Student: The target is an HPt domain-containing protein from unclassified Bacteroidota.

Target sequence: MSTQEPKPYNLKKLSGFLGDDPQQVVEMIGLFLETIPPELVLLKENAARGCFDEVATIAHRIKPSLDVFDLQQAMKVIRTLELFSKDGATQREVPALVEELTVTLQYALKIMADELRH

Starting binder: MSRRAKRRALRRFARFLREVREETDDPEEAREHAEAIYETFGKPVFEGFEEELRELLEAIELEDFDEYIDRYEEAEEE

This is the structural model for those sequences.
Amino acid sequence: MSTQEPKPYNLKKLSGFLGDDPQQVVEMIGLFLETIPPELVLLKENAARGCFDEVATIAHRIKPSLDVFDLQQAMKVIRTLELFSKDGATQREVPALVEELTVTLQYALKIMADELRH
Amino acid sequence: MSRRAKRRALRRFARFLREVREETDDPEEAREHAEAIYETFGKPVFEGFEEELRELLEAIELEDFDEYIDRYEEAEEE
């Protein structure tokens, strides 16, 4: 029937870095699935506490991982999150951006995890 | 993994660094971004190529980085 919605990520960059070795790609997906959820918890905790410098630091830290998996929607959100966390005029928007990033990444993580099981 | 496969992966990583540099106004930030990817995903893959990778990561701060990458991609696979 009609095409399904595109995946929120693609593996072209990662696979290229790994010499098109499927075992290495699977291993790196596993690392991503283990690493990102704790970072999202830290983002939520720091946003709730008003520690916006730390929110910016965490966003900056995880952004390269999102780039490797070509997570374009998450990249847009995290760039805005980092920028808004650094400016007092926009900091009130930070909790909503953290929630948007969380929803976006949790969806991507679910799809990645489901594909590893197939 | 064979050395040939690692060298091909390294060349693809070099092309990716060009994109990182182009999207970043600050060469030092571009290097930081690239180093984070190396530490997280590249370290086991590029075992045996640490010095070449270090030189590549350092080169990202060059004003003529595009020319550096052009030469890098033209080098024979060895």
């Amino acid at each position: 029937m009609s095409t399904q919605e595109p995946k929120p990520y693609n593996l072209k960059k990662l696979s290229g870095f790994l010499g098109d070795d499927p075992q290495q790609v699977v291993e790196m997906i596993g690392l991503f699935l283990e690493t990102i959820p704790p970072e999202l918890v830290l983002l939520k905790e720091n946003a709730a506490r008003g520690c916006f410098d730390e929110v910016a630091t965490i966003a900056h830290r995880i952004k390269p991982s999102l780039d490797v998996f070509d997570l374009q929607q998450a990249m847009k959100v995290i760039r805005t999150l980092e920028l808004f966390s650094k400016d007092g005029a926009t900091q009130r928007e930070v909790p909503a951006l953290v929630e948007e990033l969380t929803v976006t990444l949790q969806y991507a993580l679910k799809i990645m995890a489901d594909e590893l099981r197939h | 993994m064979s050395r040939r496969a690692k060298r091909r992966a390294l060349r693809r990583f070099a092309r990716f660094l060009r994109e990182v540099r182009e999207e970043t106004d600050d060469p030092e930030e571009a290097r930081e971004h690239a180093e984070a990817i190396y530490e997280t995903f590249g370290k086991p893959v590029f075992e045996g190529f640490e010095e070449e990778l270090r030189e590549l990561l350092e080169a990202i701060e060059l004003e003529d980085f595009d020319e550096y990458i052009d030469r890098y991609e033209e080098a024979e696979e060895e």

Tutor: All structures and binding effects here are computed predictions, not measurements.

Student: What does I37N do in the binder's second helix?

Tutor: It is predicted to be damaging. It replaces a hydrophobic side chain with a small polar amide, but neither version docks convincingly, so no contact explains the loss. The starting design remains our reference.

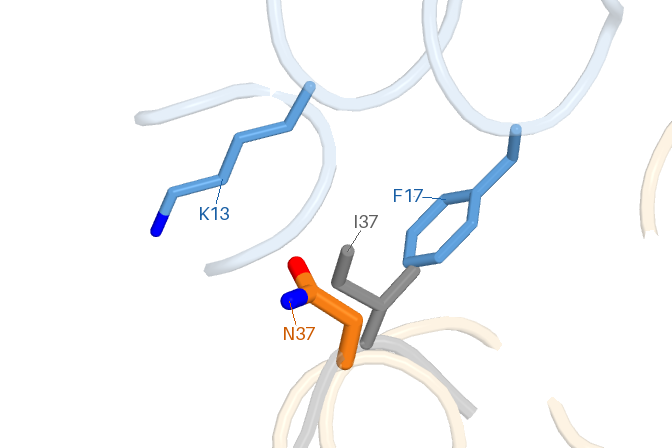
I37N near target Lys13 and Phe17, with the old binder overlaid on the new pose, the old side chain gray, the new one orange and target residues blue. Here and below, any dashes link polar atoms that lie close in one sampled model; a bond that most other predictions lack is treated as absent in the text.

Student: And E29Q, in the same helix?

Tutor: Removing that negative charge is predicted to be tolerated. The binder still has no reliable placement, and the reference keeps Glu29.

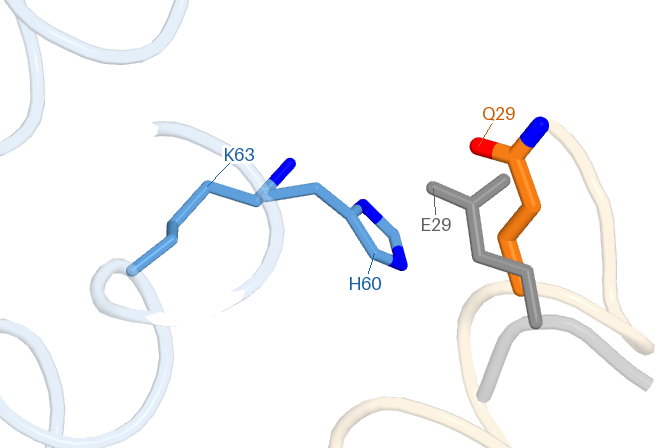
E29Q with target His60 and Lys63.

Student: What about F46L, further along?

Tutor: This too is predicted to be tolerated. Trading the aromatic ring for an aliphatic side chain leaves the docking uncertain, and the reference is unchanged.

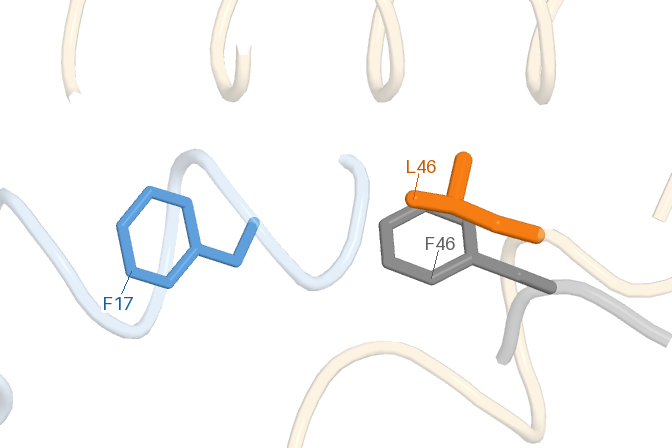
F46L with target Phe17.

Student: How does H33T fare?

Tutor: It is predicted to be damaging. Threonine's branched side chain is generally a poor fit for helices, but with no trustworthy pose for either design, that is only a guess. His33 stays.

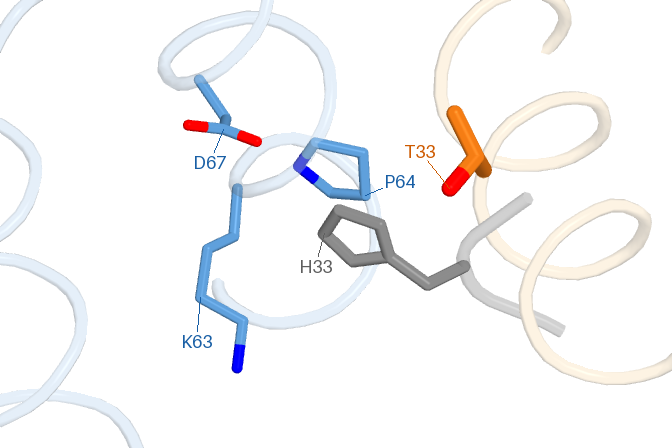
H33T with target Lys63, Pro64 and Asp67.

Student: What happens with F46Y?

Tutor: The mutation is predicted to be strongly advantageous. The binder now has a credible pose, with its Tyr46 lying against target Phe17 and hydrogen bonding to that residue's backbone. Neither phenylalanine nor leucine has a side chain able to make this bond, so the hydroxyl probably helps fix the binder in place. This variant becomes the reference.

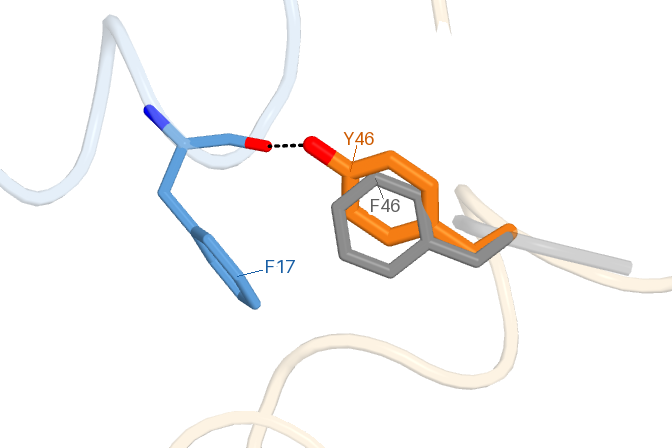
F46Y with target Phe17.

Student: What about E19K, in the first helix?

Tutor: That charge reversal is predicted to be severely damaging. Binder Glu19 only grazes target Lys13, and Lys19 makes no lasting contact. A positive charge may be unwelcome near the target's lysine, though so faint a contact hardly explains the size of the loss.

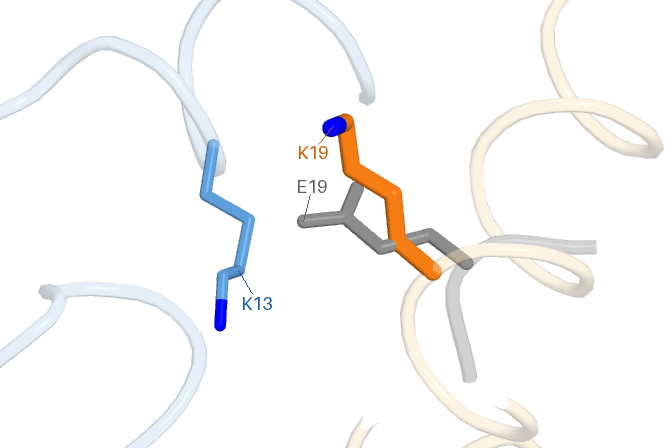
E19K with target Lys13.

Student: And V45K, next to the binder's Tyr46?

Tutor: It is predicted to be damaging. Val45 rests against target Leu18 and Gln24. Lysine keeps those contacts and adds a hydrogen bond to the Leu18 backbone, while binder Arg12 gains contact with target Phe17. The extra contacts bring no benefit, perhaps because a long, charged chain fits here less well than compact valine.

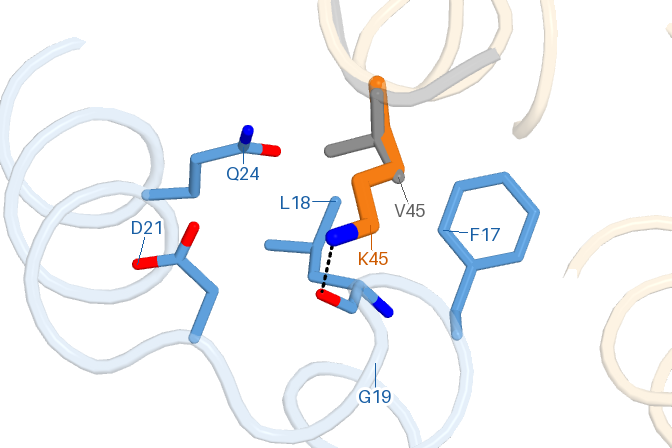
V45K with target Phe17, Leu18, Gly19, Asp21 and Gln24.

Student: What about the opposite charge, V45E?

Tutor: Glutamate is predicted to be severely damaging. It still touches target Leu18 and now hydrogen bonds to Gln24, but elsewhere binder Glu32 stops packing against target His60. Since both charges do harm, the site seems to prefer a nonpolar group to a new hydrogen bond. The reference keeps Val45.

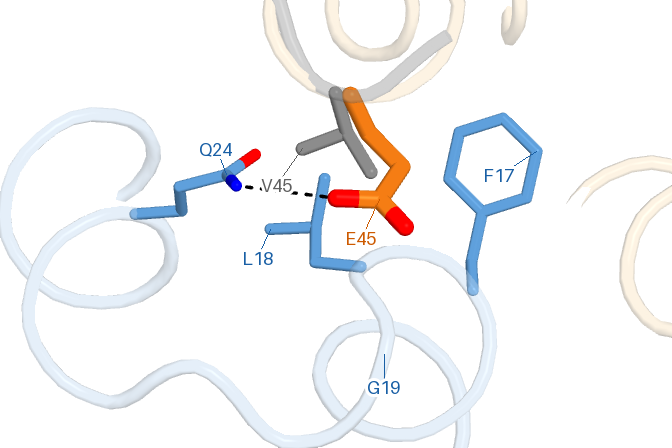
V45E with target Phe17, Leu18, Gly19 and Gln24.

Student: How does Y38F turn out, in the second helix?

Tutor: Losing this hydroxyl is predicted to be damaging. Either ring merely brushes target Phe17, so the contacts do not explain the result. Tyr38 stays.

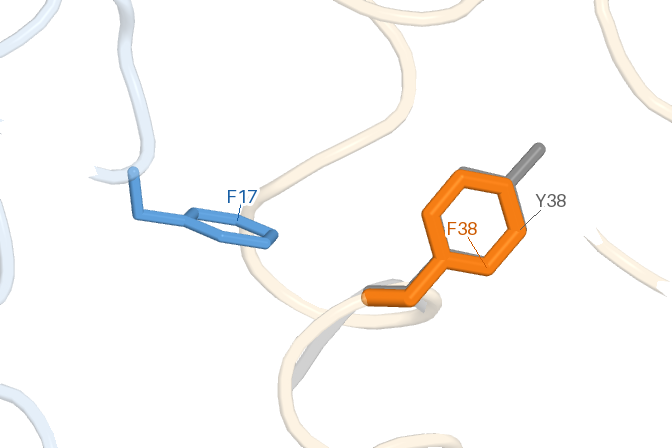
Y38F with target Phe17.

Student: And E78D, at the binder's C-terminus?

Tutor: It is predicted to be tolerated. Neither acid has a persistent contact with the target, so shortening this loop residue seems to matter little. The mutation is not carried forward.

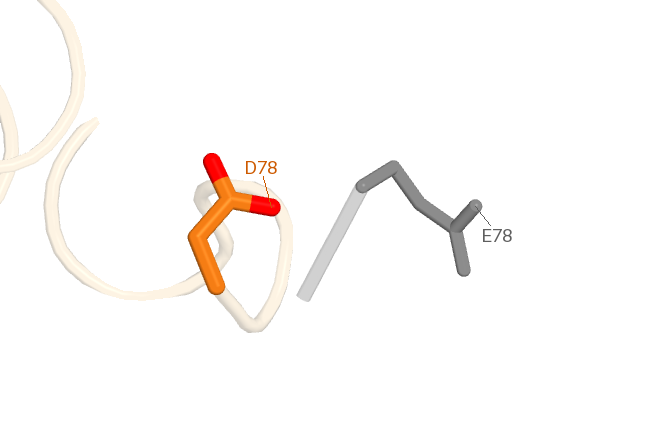
E78D, with the old binder overlaid on the new pose and no target residue near enough to draw.

Student: What does R12D do in the first helix?

Tutor: It is predicted to be severely damaging. Binder Arg12 lies against target Gly19, in a loop, whereas with aspartate the whole binder loses its reliable placement. Arginine's reach, its positive charge or both may matter, and this variant cannot separate them. Arg12 stays.

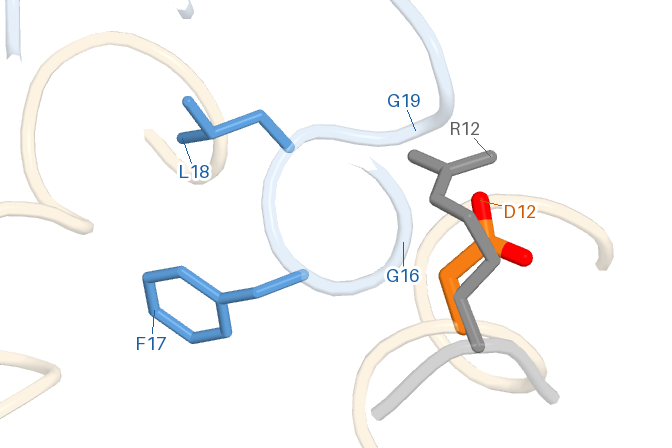
R12D with target Gly16, Phe17, Leu18 and Gly19.

Student: What about F41Y, in the second helix?

Tutor: It is predicted to be advantageous. Binder Phe41 nestles among target Met28, Leu31, Ser65, Val68 and Phe69. Tyrosine preserves all that packing and adds a hydrogen bond to Ser65. The likely gain is that the ring still fills a mostly hydrophobic pocket while its hydroxyl finds a polar partner there. The reference now carries both F46Y and F41Y.

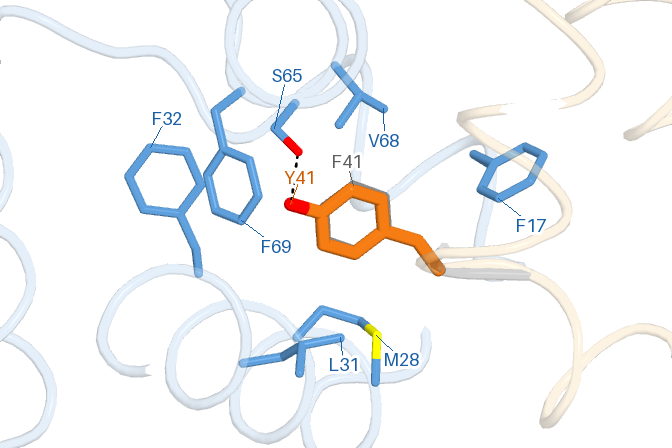
F41Y with target Phe17, Met28, Leu31, Phe32, Ser65, Val68 and Phe69.

Student: Back at binder position 33, how does H33D do?

Tutor: It is predicted to be tolerated. His33 packs against target Pro64 and Asp67 and hydrogen bonds to the latter. Aspartate still touches Asp67, but gives up the bond and the Pro64 contact, and brings like charges together. Meanwhile, binder Ile37 gains contact with target Asp67, and binder Glu32 loses its packing against target His60. The contacts do not explain why this costs so little, but the histidine's bond appears dispensable. The reference keeps His33.

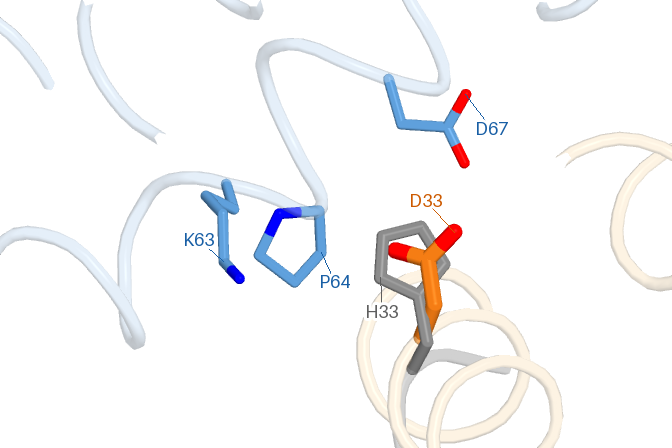
H33D with target Lys63, Pro64 and Asp67.

Student: And F13L, in the first helix?

Tutor: That mutation is predicted to be severely damaging. Binder Phe13 packs against target Phe17, which leucine scarcely reaches. A new contact between binder His33 and target Lys63 does not compensate. Hydrophobicity alone seems insufficient here, and the ring's size and flat face are probably what count, so Phe13 stays.

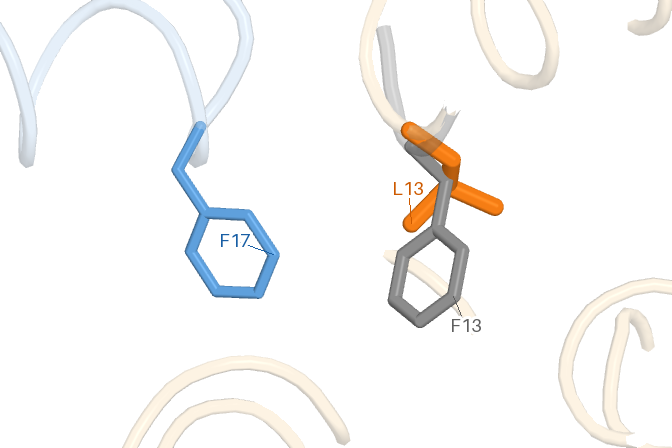
F13L with target Phe17.

Student: What happens with E23D, in the same helix?

Tutor: It is predicted to be tolerated. Binder Glu23 forms a salt bridge with target Lys13 but also sits near the negative charge of target Asp67. The shorter aspartate engages neither, so the lost attraction and the relieved repulsion may roughly cancel. The reference is unchanged.

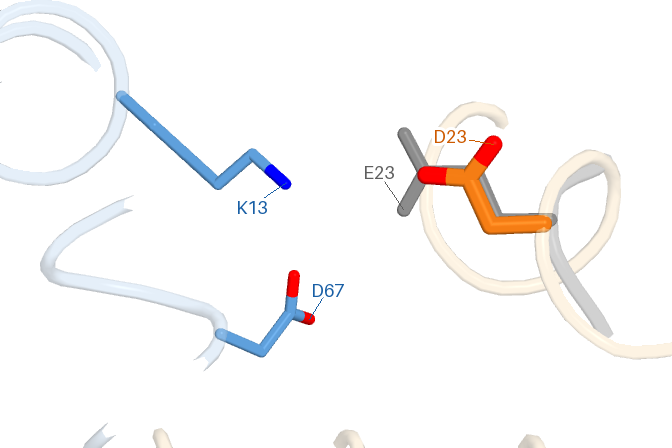
E23D with target Lys13 and Asp67.

Student: What about V45Y?

Tutor: Tyrosine here is predicted to be severely damaging. It keeps valine's contact with target Leu18, but touches Gly19 in place of Gln24. As this uncharged residue does harm along with lysine and glutamate, charge cannot be the whole story. All are longer and more polar than valine, which suggests that the site suits a small nonpolar side chain.

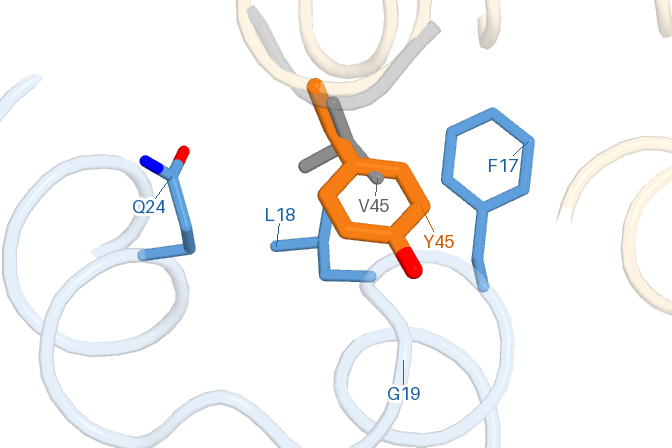
V45Y with target Phe17, Leu18, Gly19 and Gln24.

Student: Which design comes out best overall?

Tutor: The one with F46Y and F41Y. It is predicted to bind far better than the starting design, and its interface is modelled with confidence.

Final binder: MSRRAKRRALRRFARFLREVREETDDPEEAREHAEAIYETYGKPVYEGFEEELRELLEAIELEDFDEYIDRYEEAEEE

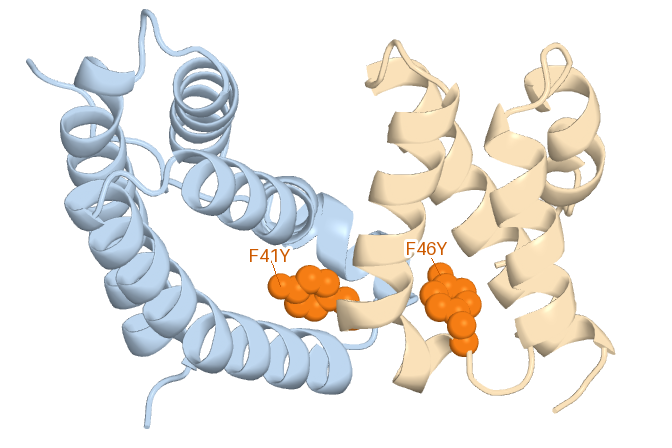
The whole final complex, with the target pale blue, the binder pale orange and the side chains that differ from the start as orange spheres.

Student: So what does this target want from a binder?

Tutor: The predictions favor tyrosines whose rings pack while their hydroxyls find a partner. Binder Tyr46 does this at target Phe17 and its backbone, and binder Tyr41 does it with target Ser65, in the pocket lined by Met28, Leu31, Val68 and Phe69.

They also favor hydrophobic cover for target Phe17, supplied by binder Phe13, Phe16 and Ile37, with the aromatic ring at position 13 especially important. Ile37 also reaches target Pro64 and Val68, although its replacement was judged only without a reliable pose, and Phe16 was never varied. Binder position 45 is best left as a compact valine against target Leu18 and Gln24, and position 12 as arginine beside target Gly19.

The polar contacts of binder Glu23 and His33 look more negotiable, since both positions accept aspartate, though threonine at 33 fared worse in the starting design. The predictions argue against long or charged side chains at binder position 45, charge reversals at 12 and 19, leucine at 13 and removal of the Tyr38 hydroxyl. An added hydrogen bond appears to help when the side chain making it also fits its surroundings.